The starting design is a nanobody directed at a CRM domain-containing protein from Longimonas.

Target sequence: MADTPSLTSKQRAFLRGASHDLDPVVRIGDSGLTDAVVAAVEEAFNTRELLKVKTLGASPNEVHALSDDLLARLDADESPVHVVQVIGSIMILYRPFPEEPELELP

Starting nanobody: EVQLVESGGGLVQAGDSLRLSCTASGRTLSTDRVAWFRQAPGKEREFVSVIKGYSGSTDYADSVRGRFSISADSAKNTVYLQMNSLKPEDTAVYYCAVTPPGTRSNPYLPSGYDHWGQGTQVTVSS

A model of the two together, with the target as the first chain:
């Protein structure tokens, strides 16, 4: 399996800026990364390339672990999923549409 | 939490110019896709113009192309619609609408937008 290309520093900065005013689409609570949470994130990606997921009550280490676990469970067959940033209780995720991406990365 | 406020409407004569403003709170318009729609009495909302904040690209309905111009001022968090050579057919309530960057939706349909302003009346007399 070919490696997923990493985002450049310029691309990450662009995506962070574009995400600034986004509201979280999904919240991860005490039950953690359930099948329902994964399904909600996938549903959001159907119409969005860039989204936020908010964790409730997670420590910084737990947020990072949750982001790794979530990426492993999301569909990346046609397009890679990137963690743009983890900041506080928020993870910012990017999955470009496989054909004609909406966001034109620098 | 997100509020869009249109302003600049009024009563003008055919051939006059008018500039509409759409100012946002709770969002930064410079990266959003922002559009103007209008609705004349008894008609459905129709697309007027769109600007993609992240690229600056613009588009216009055929009925206004060459007469209207959409632009943005990121410092004021405002999108403008400059309307020149106004005709009585341009009489309508004008709405601004936004959707976040990276959203796949039809930019020419009202269903393509998440947030709407209350509208500003433009009346063009002959």
């Amino acid at each position: 399996m070919a490696d997923t290309p990493s985002l450049t520093s310029k691309q990450r900065a662009f995506l962070r800026g574009a995400s600034h005013d986004l509201d979280p689409v999904v919240r991860i609570g005490d039950s953690g990364l359930t099948d329902a949470v994964v399904a909600a994130v996938e549903e959001a990606f159907n119409t969005r390339e860039l989204l936020k997921v908010k964790t409730l009550g997670a420590s910084p280490n737990e947020v990072h672990a949750l982001s790794d676990d979530l990426l492993a469970r999301l569909d990346a067959d046609e397009s890679p999923v990137h963690v743009v940033q983890v900041i506080g209780s928020i993870m910012i995720l990017y999955r470009p549409f496989p054909e004609e991406p909406e966001l034109e990365l620098p | 939490e997100v509020q869009l406020v249109e302003s600049g409407g009024g009563l003008v004569q055919a051939g006059d110019s008018l500039r509409l403003s759409c100012t946002a709170s709770g969002r930064t318009l410079s990266t959003d896709r922002v559009a103007w729609f209008r609705q004349a009495p008894g008609k459905e909302r129709e697309f007027v113009s769109v600007i993609k904040g992240y690229s600056g690209s613009t588009d216009y309905a055929d009925s206004v192309r060459g007469r209207f111009s959409i632009s943005a001022d990121s410092a004021k968090n405002t999108v403008y619609l400059q309307m020149n050579s106004l005709k009585p057919e341009d009489t309508a309530v004008y709405y601004c609408a936004v959707t976040p960057p990276g959203t796949r939706s039809n930019p020419y349909l009202p269903s393509g937008y998440d947030h709407w302003g209350q509208g500003t009346q433009v009346t063009v007399s002959s």

All structures and effects reported here come from a model's assessment of the predicted interface, not from measurement. Residues are numbered sequentially along each chain, without an antibody scheme.

All three binder loops reach the target. In CDR1, Thr28 hydrogen-bonds to target Asp21. In CDR2, Tyr54 bonds to the backbone of target Glu102 and rests on target Leu103. In CDR3, Pro100 and Pro101 lie against target Leu22 and Ala18, while Gly102 and Arg104 pair backbone to backbone with target Glu49 and Thr47. Arg104 also meets the target's Phe97, bonds to its backbone at Glu99 and Glu100, and forms a salt bridge with its Glu102. Each candidate is compared with its parent, the best design so far.

## Candidate 1: T103R

Binder Thr103 only grazes target Thr47, Arg48 and Glu102. Replacing it with arginine is predicted to weaken binding. No reliable pose emerges, perhaps because a long cationic side chain is unwelcome beside target Arg48.

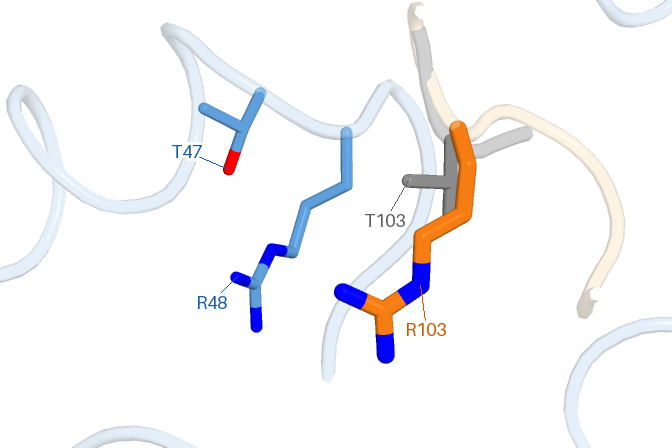
T103R near target Thr47 and Arg48, with the old side chain in gray, the new in orange and target residues in blue. Here and below, any dashes link polar atoms that lie close in one sampled model; a bond that most other predictions lack is treated as absent in the text.

## Candidate 2: G102E

Glutamate replaces binder Gly102, whose backbone pairs with target Glu49. Computed binding goes down, and the nanobody cannot be placed with confidence. A side chain here may crowd the backbone pairing, and this one also brings negative charge toward acidic neighbours.

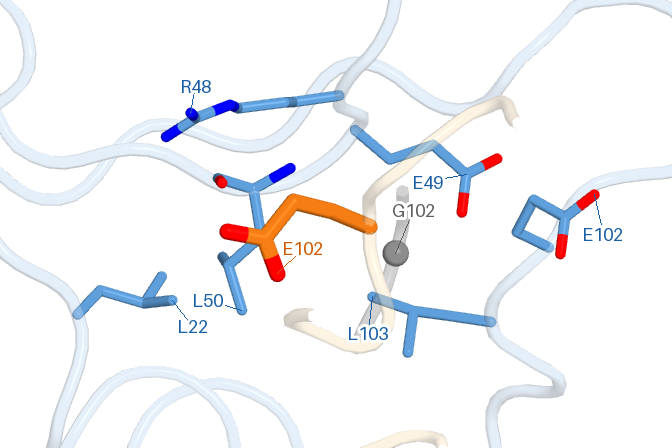
G102E laid onto the parent's pose, with target Leu22, Arg48, Glu49, Leu50, Glu102 and Leu103.

## Candidate 3: T31Y

Thr31 in CDR1 has no consistent contact with the target. Tyrosine in its place is predicted to strengthen binding. The ring lies on target Phe14, Gly17 and Ala18, where the small helical residues probably leave room for a flat side chain. Elsewhere, binder Arg27 and Tyr54 gain contact with target Asp21 and Glu104, and binder Arg33 forms a salt bridge with target Glu102. This candidate becomes the parent.

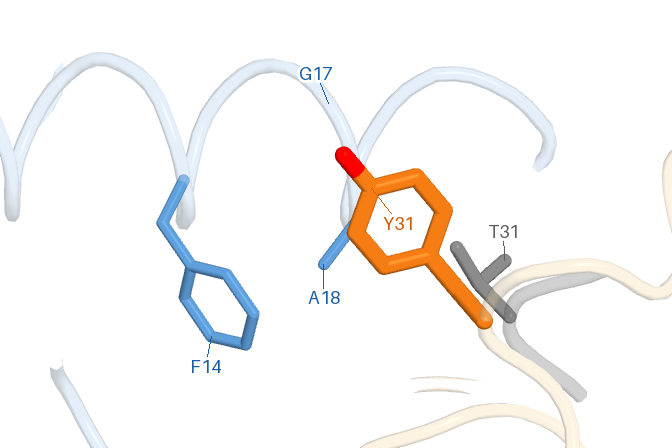
T31Y with target Phe14, Gly17 and Ala18.

## Candidate 4: R27K

Binder Arg27, which leans on target Asp21, becomes lysine. The substitution is predicted to be tolerated, without gain, and the parent stays. Lysine keeps both the contact and the charge, which may be all this position asks.

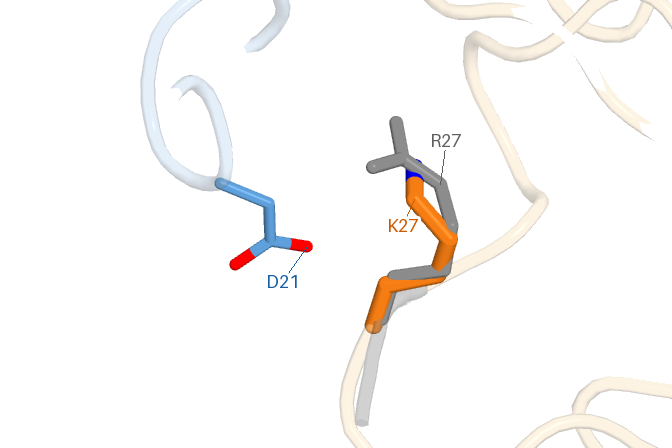
R27K with target Asp21.

## Candidate 5: R104I

In the parent, binder Arg104 pairs with the backbone of target Thr47 and lies against that residue and target Phe97. Isoleucine here is predicted to be damaging. These contacts all persist, so they do not explain the result; losing a positive charge near the target's acidic C-terminal stretch might.

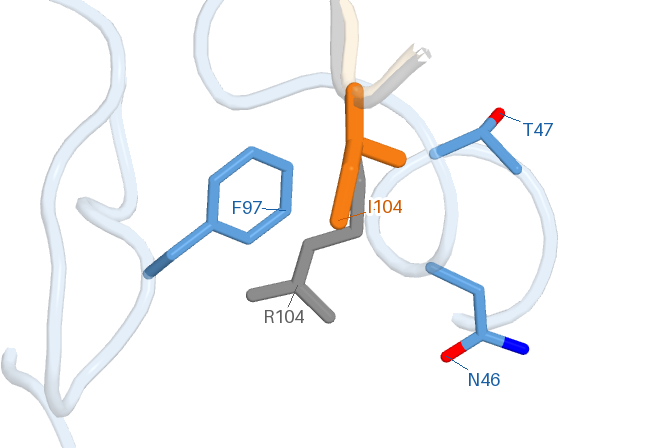
R104I with target Asn46, Thr47 and Phe97.

## Candidate 6: T103I

Isoleucine replaces binder Thr103, which brushes target Thr47 and Glu102. Computed binding goes up, and the substitution is carried forward. Ile103 only skims those residues and target Arg48. Binder Tyr54 trades its contact with target Glu104 for a hydrogen bond to target Glu102, and binder Arg104 stops resting on target Thr47. The contacts offer no clear cause, though a nonpolar, β-branched residue may favor the extended backbone that its neighbours use for pairing.

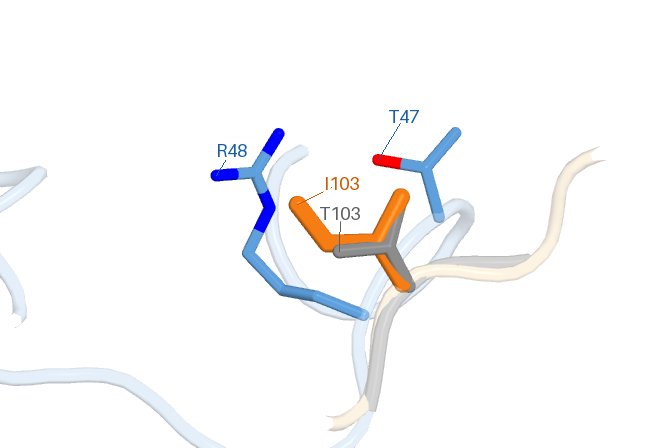
T103I with target Thr47 and Arg48.

## Candidate 7: Y31I

Binder Tyr31, which covers target Phe14, Gly17 and Ala18, becomes isoleucine. This is predicted to diminish binding. Of the three, Ile31 reaches only Ala18, and binder Arg27 leaves target Asp21. Hydrophobicity alone apparently cannot replace the ring's breadth.

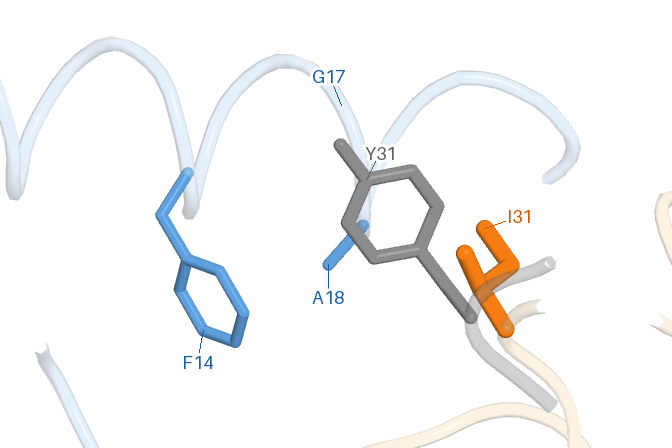
Y31I with target Phe14, Gly17 and Ala18.

## Candidate 8: K52N and R104M

Binder Lys52, in marginal contact with target Glu102, becomes asparagine. Methionine replaces binder Arg104, which meets target Phe97 and the backbones of target Thr47 and Glu100. Computed binding falls sharply, leaving no dependable pose. Removing two positive charges beside an acidic loop is a plausible cause, but the two effects cannot be separated.

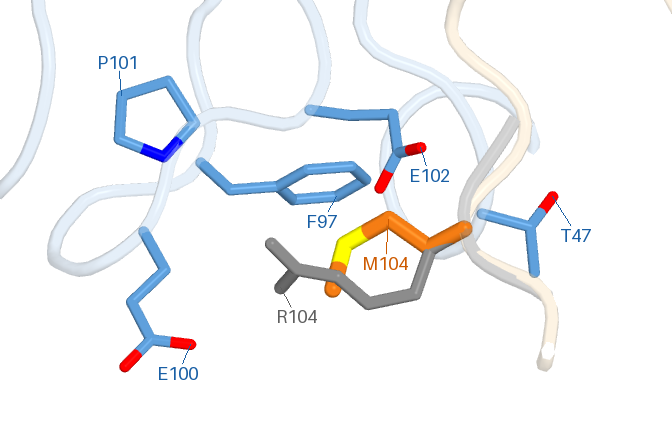
R104M laid onto the parent's pose, with target Thr47, Phe97, Glu100, Pro101 and Glu102.

## Candidate 9: P100Y

Binder Pro100 sits against target Leu22. Exchanging it for tyrosine is predicted to weaken binding. That contact survives, binder Lys52 gains bonds to target Glu102 and Glu104, and binder Ile103 settles on target Arg48, while binder Tyr54 loses a hydrogen bond to target Glu102. These shifts leave the result unexplained; proline's rigidity may help shape CDR3.

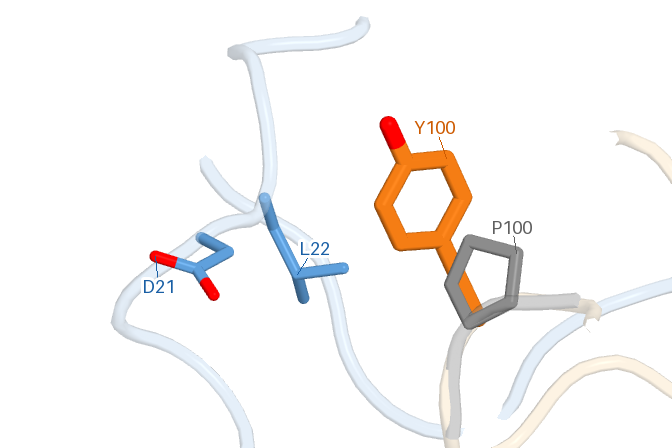
P100Y with target Asp21 and Leu22.

## Candidate 10: R104Q

Glutamine replaces binder Arg104, which contacts target Thr47, Phe97 and Glu100. Computed binding drops. Gln104 holds the first two contacts but loses the bond to the Glu100 backbone, while binder Ile103 meets target Arg48. A neutral polar side chain seems unable to stand in for arginine's charge and reach.

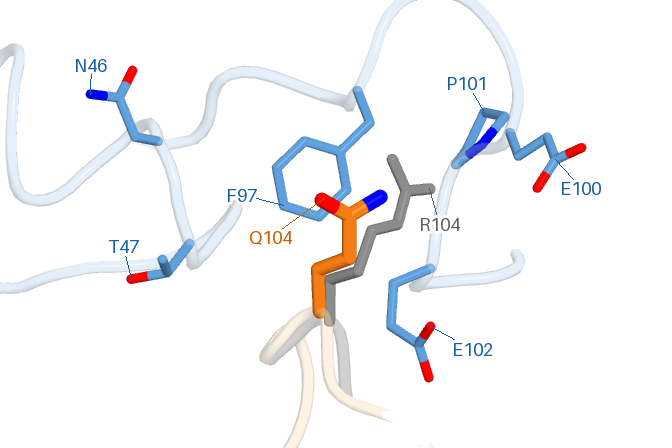
R104Q with target Asn46, Thr47, Phe97, Glu100, Pro101 and Glu102.

## Candidate 11: Y54F

Binder Tyr54 lies on target Phe14 and Leu103 and hydrogen-bonds to target Glu102. Removing its hydroxyl leaves computed binding about level, and the parent is retained. Phe54 makes no lasting contact, and binder Arg104 exchanges its bond to target Glu100 for closer contact with target Thr47. New hydrogen bonds from binder Ser57 to target Glu104 may compensate.

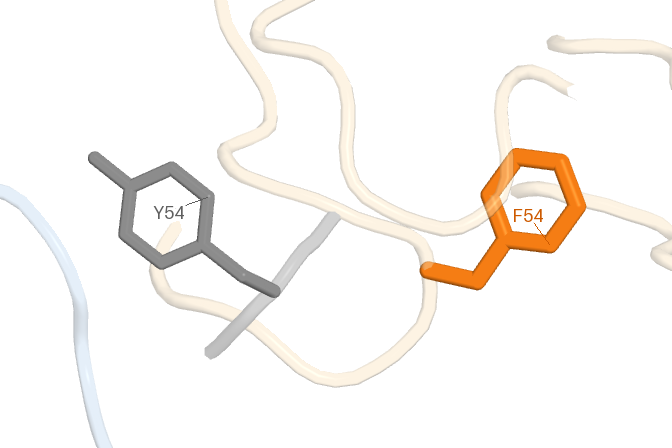
Y54F, with the parent laid onto the new pose and no target residue close enough to draw.

## Candidate 12: Y54H

The same binder tyrosine, contacting target Phe14, Glu102 and Leu103, now becomes histidine. The change is predicted to be neutral and is not kept. His54 stays on target Phe14 and bonds to the backbone of target Glu104, with which binder Lys52 gains a salt bridge. CDR2 appears to have several comparable ways to meet this loop.

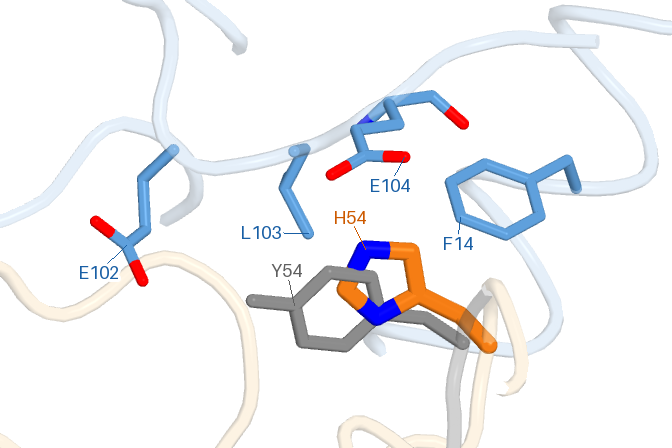
Y54H with target Phe14, Glu102, Leu103 and Glu104.

## Candidate 13: Y31V

Valine replaces the binder's Tyr31 ring over target Phe14, Gly17 and Ala18. The predicted effect is damaging. Val31 scarcely reaches Ala18 and is probably too short to cover the patch. Binder Arg27 loses target Asp21, while binder Ile103 gains target Arg48.

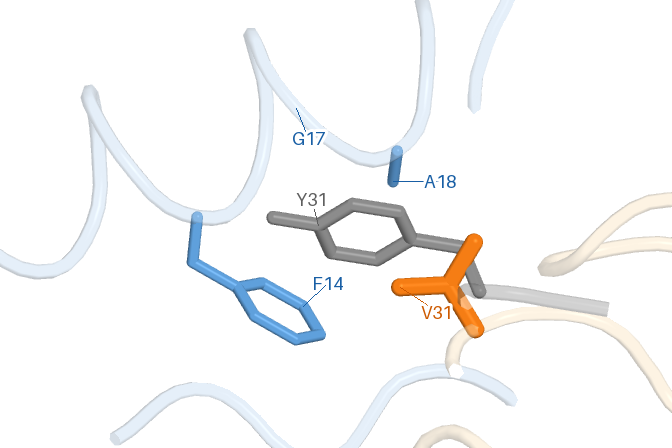
Y31V with target Phe14, Gly17 and Ala18.

## Candidate 14: Y31N

Binder Tyr31, on the same helical patch, becomes asparagine. Computed binding goes down steeply. Asn31 loses target Phe14 and only grazes target Gly17 and Ala18, suggesting that a small polar amide is a poor match for this nonpolar surface.

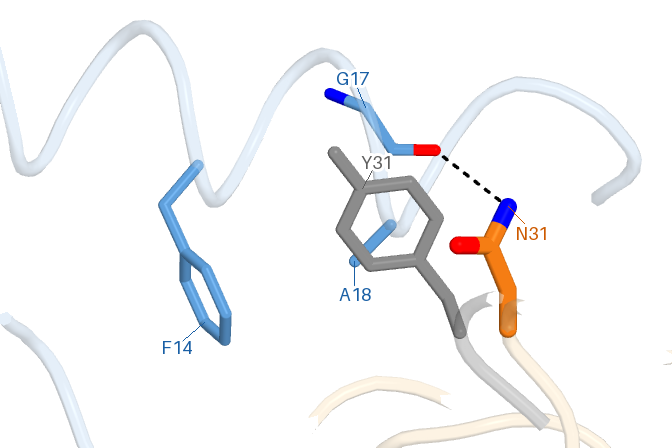
Y31N with target Phe14, Gly17 and Ala18.

## Candidate 15: G102V and I103D

Valine replaces binder Gly102, the backbone partner of target Glu49, and aspartate replaces binder Ile103, which skims target Thr47, Arg48 and Glu102. Together they are predicted to be severely damaging, and the pose becomes uncertain. Crowding by valine, repulsion between aspartate and the target's glutamates, or both could be responsible.

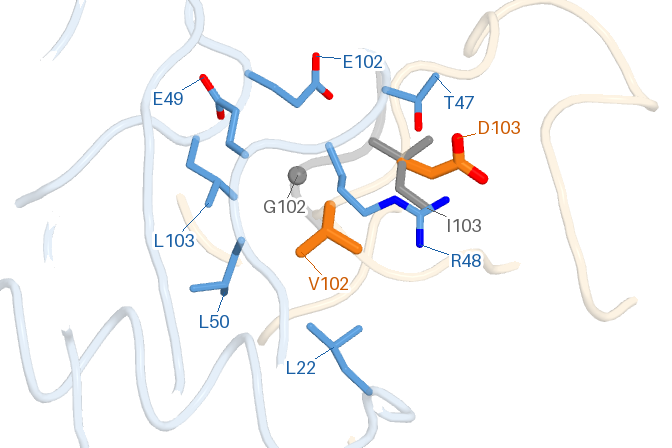
G102V and I103D with target Leu22, Thr47, Arg48, Glu49, Leu50, Glu102 and Leu103.

## Candidate 16: Y31E and I103T

Binder Tyr31, on the target helix, becomes glutamate, while binder Ile103, lightly touching target Thr47, Arg48 and Glu102, reverts to threonine. The pair is predicted to weaken binding greatly, with no trustworthy pose. The reversion undoes an earlier gain, and a charge probably suits the nonpolar patch poorly, but the share of each is unknown.

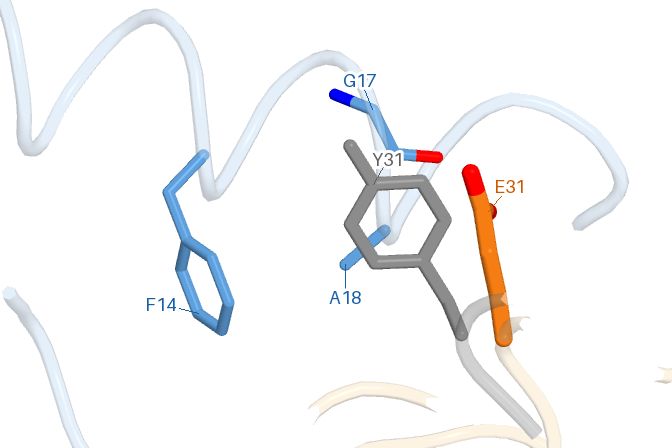
Y31E with target Phe14, Gly17 and Ala18.

## Candidate 17: Y31W

Tryptophan replaces binder Tyr31 over target Phe14, Gly17 and Ala18. Computed binding is essentially unchanged, so tyrosine stays. Trp31 covers the same residues and adds a hydrogen bond to the Gly17 backbone. Aromatic coverage seems to be what matters, and either ring supplies it.

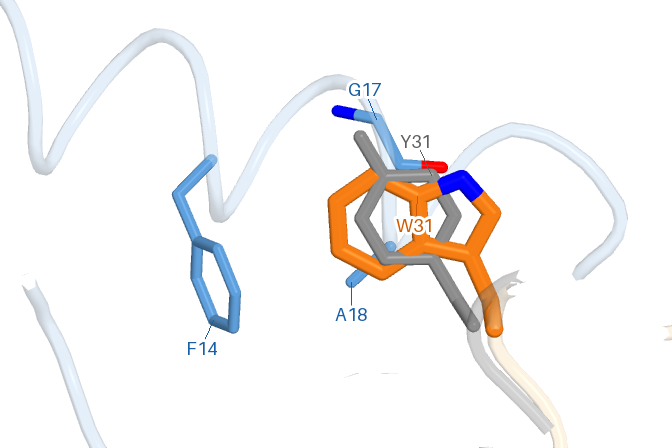
Y31W with target Phe14, Gly17 and Ala18.

## Candidate 18: Y31T and Y54F

Binder Tyr31, on the helical patch, reverts to threonine, and binder Tyr54, against target Phe14, Glu102 and Leu103, becomes phenylalanine. The combination is predicted to diminish binding substantially. Thr31 touches target Phe14 and Ala18 but misses Gly17, and Phe54 disengages; binder Ser57 and Ile103 pick up target Glu104 and Arg48. Since Y54F alone is tolerated, losing the ring at position 31 is the likelier cause.

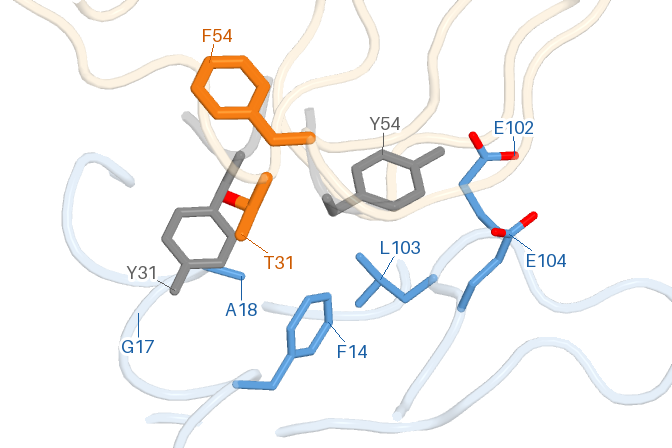
Y31T and Y54F with target Phe14, Gly17, Ala18, Glu102, Leu103 and Glu104.

## Candidate 19: G53A and Y54G

Binder Gly53, which has no regular target contact, becomes alanine, and binder Tyr54, against target Phe14, Glu102 and Leu103, becomes glycine. The pair is predicted to boost binding and is kept. Ala53 makes no stable contact and Gly54 only brushes target Phe14, but binder Lys52 now bonds to the backbone of target Glu102 and lies against target Glu104 in a salt bridge. Binder Arg104 loses its bond to target Glu100. A reshaped CDR2 may let the lysine approach the acidic loop, although neither substitution can be credited alone.

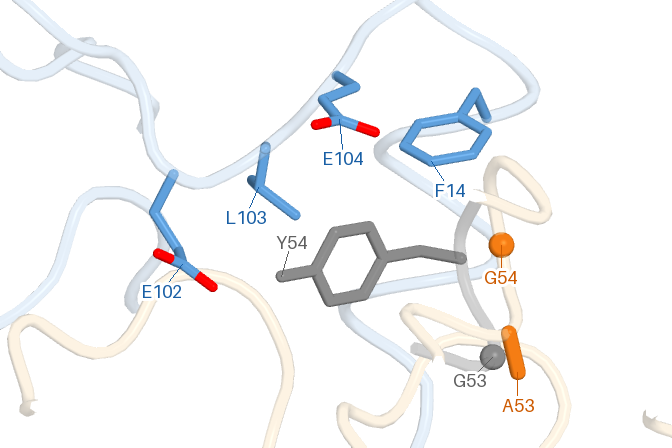
G53A and Y54G with target Phe14, Glu102, Leu103 and Glu104.

## The resulting design

Candidate 19 is the best overall. It carries T31Y, G53A, Y54G and T103I, has a confidently modelled interface, and is predicted to bind far better than the starting design.

Final nanobody: EVQLVESGGGLVQAGDSLRLSCTASGRTLSYDRVAWFRQAPGKEREFVSVIKAGSGSTDYADSVRGRFSISADSAKNTVYLQMNSLKPEDTAVYYCAVTPPGIRSNPYLPSGYDHWGQGTQVTVSS

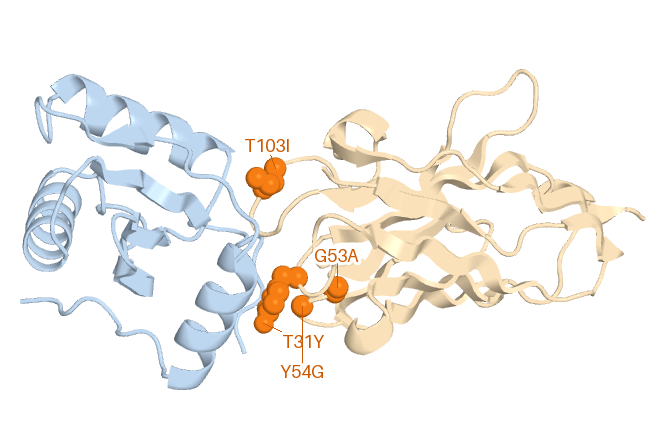
The final complex, with the target in pale blue, the binder in pale orange and side chains that differ from the start as orange spheres.

## What the predictions favor

On the target helix, the predictions favor a broad aromatic side chain, tyrosine or tryptophan, at binder position 31 to cover target Phe14, Gly17 and Ala18. Smaller aliphatic or polar residues fare worse. Nearby, binder Thr28 bonds to target Asp21 and binder Pro101 rests on target Ala18, though neither position is varied.

In CDR3, they favor backbone pairing with target Glu49 and Thr47, through glycine at binder position 102 and arginine at 104, whose side chain also meets target Phe97. Proline is preferred to tyrosine at 100, and isoleucine to threonine at 103. Bulk at 102, charge at 103 and neutral replacements at 104 are best avoided, although some of that evidence comes from paired substitutions.

At the target's acidic Glu102 and Glu104, they favor positive and polar partners, supplied in the final binder by Arg33, Lys52 and Ser55. Binder position 54 needs no ring: glycine there, together with alanine at 53, gives the best predicted result of the arrangements tried.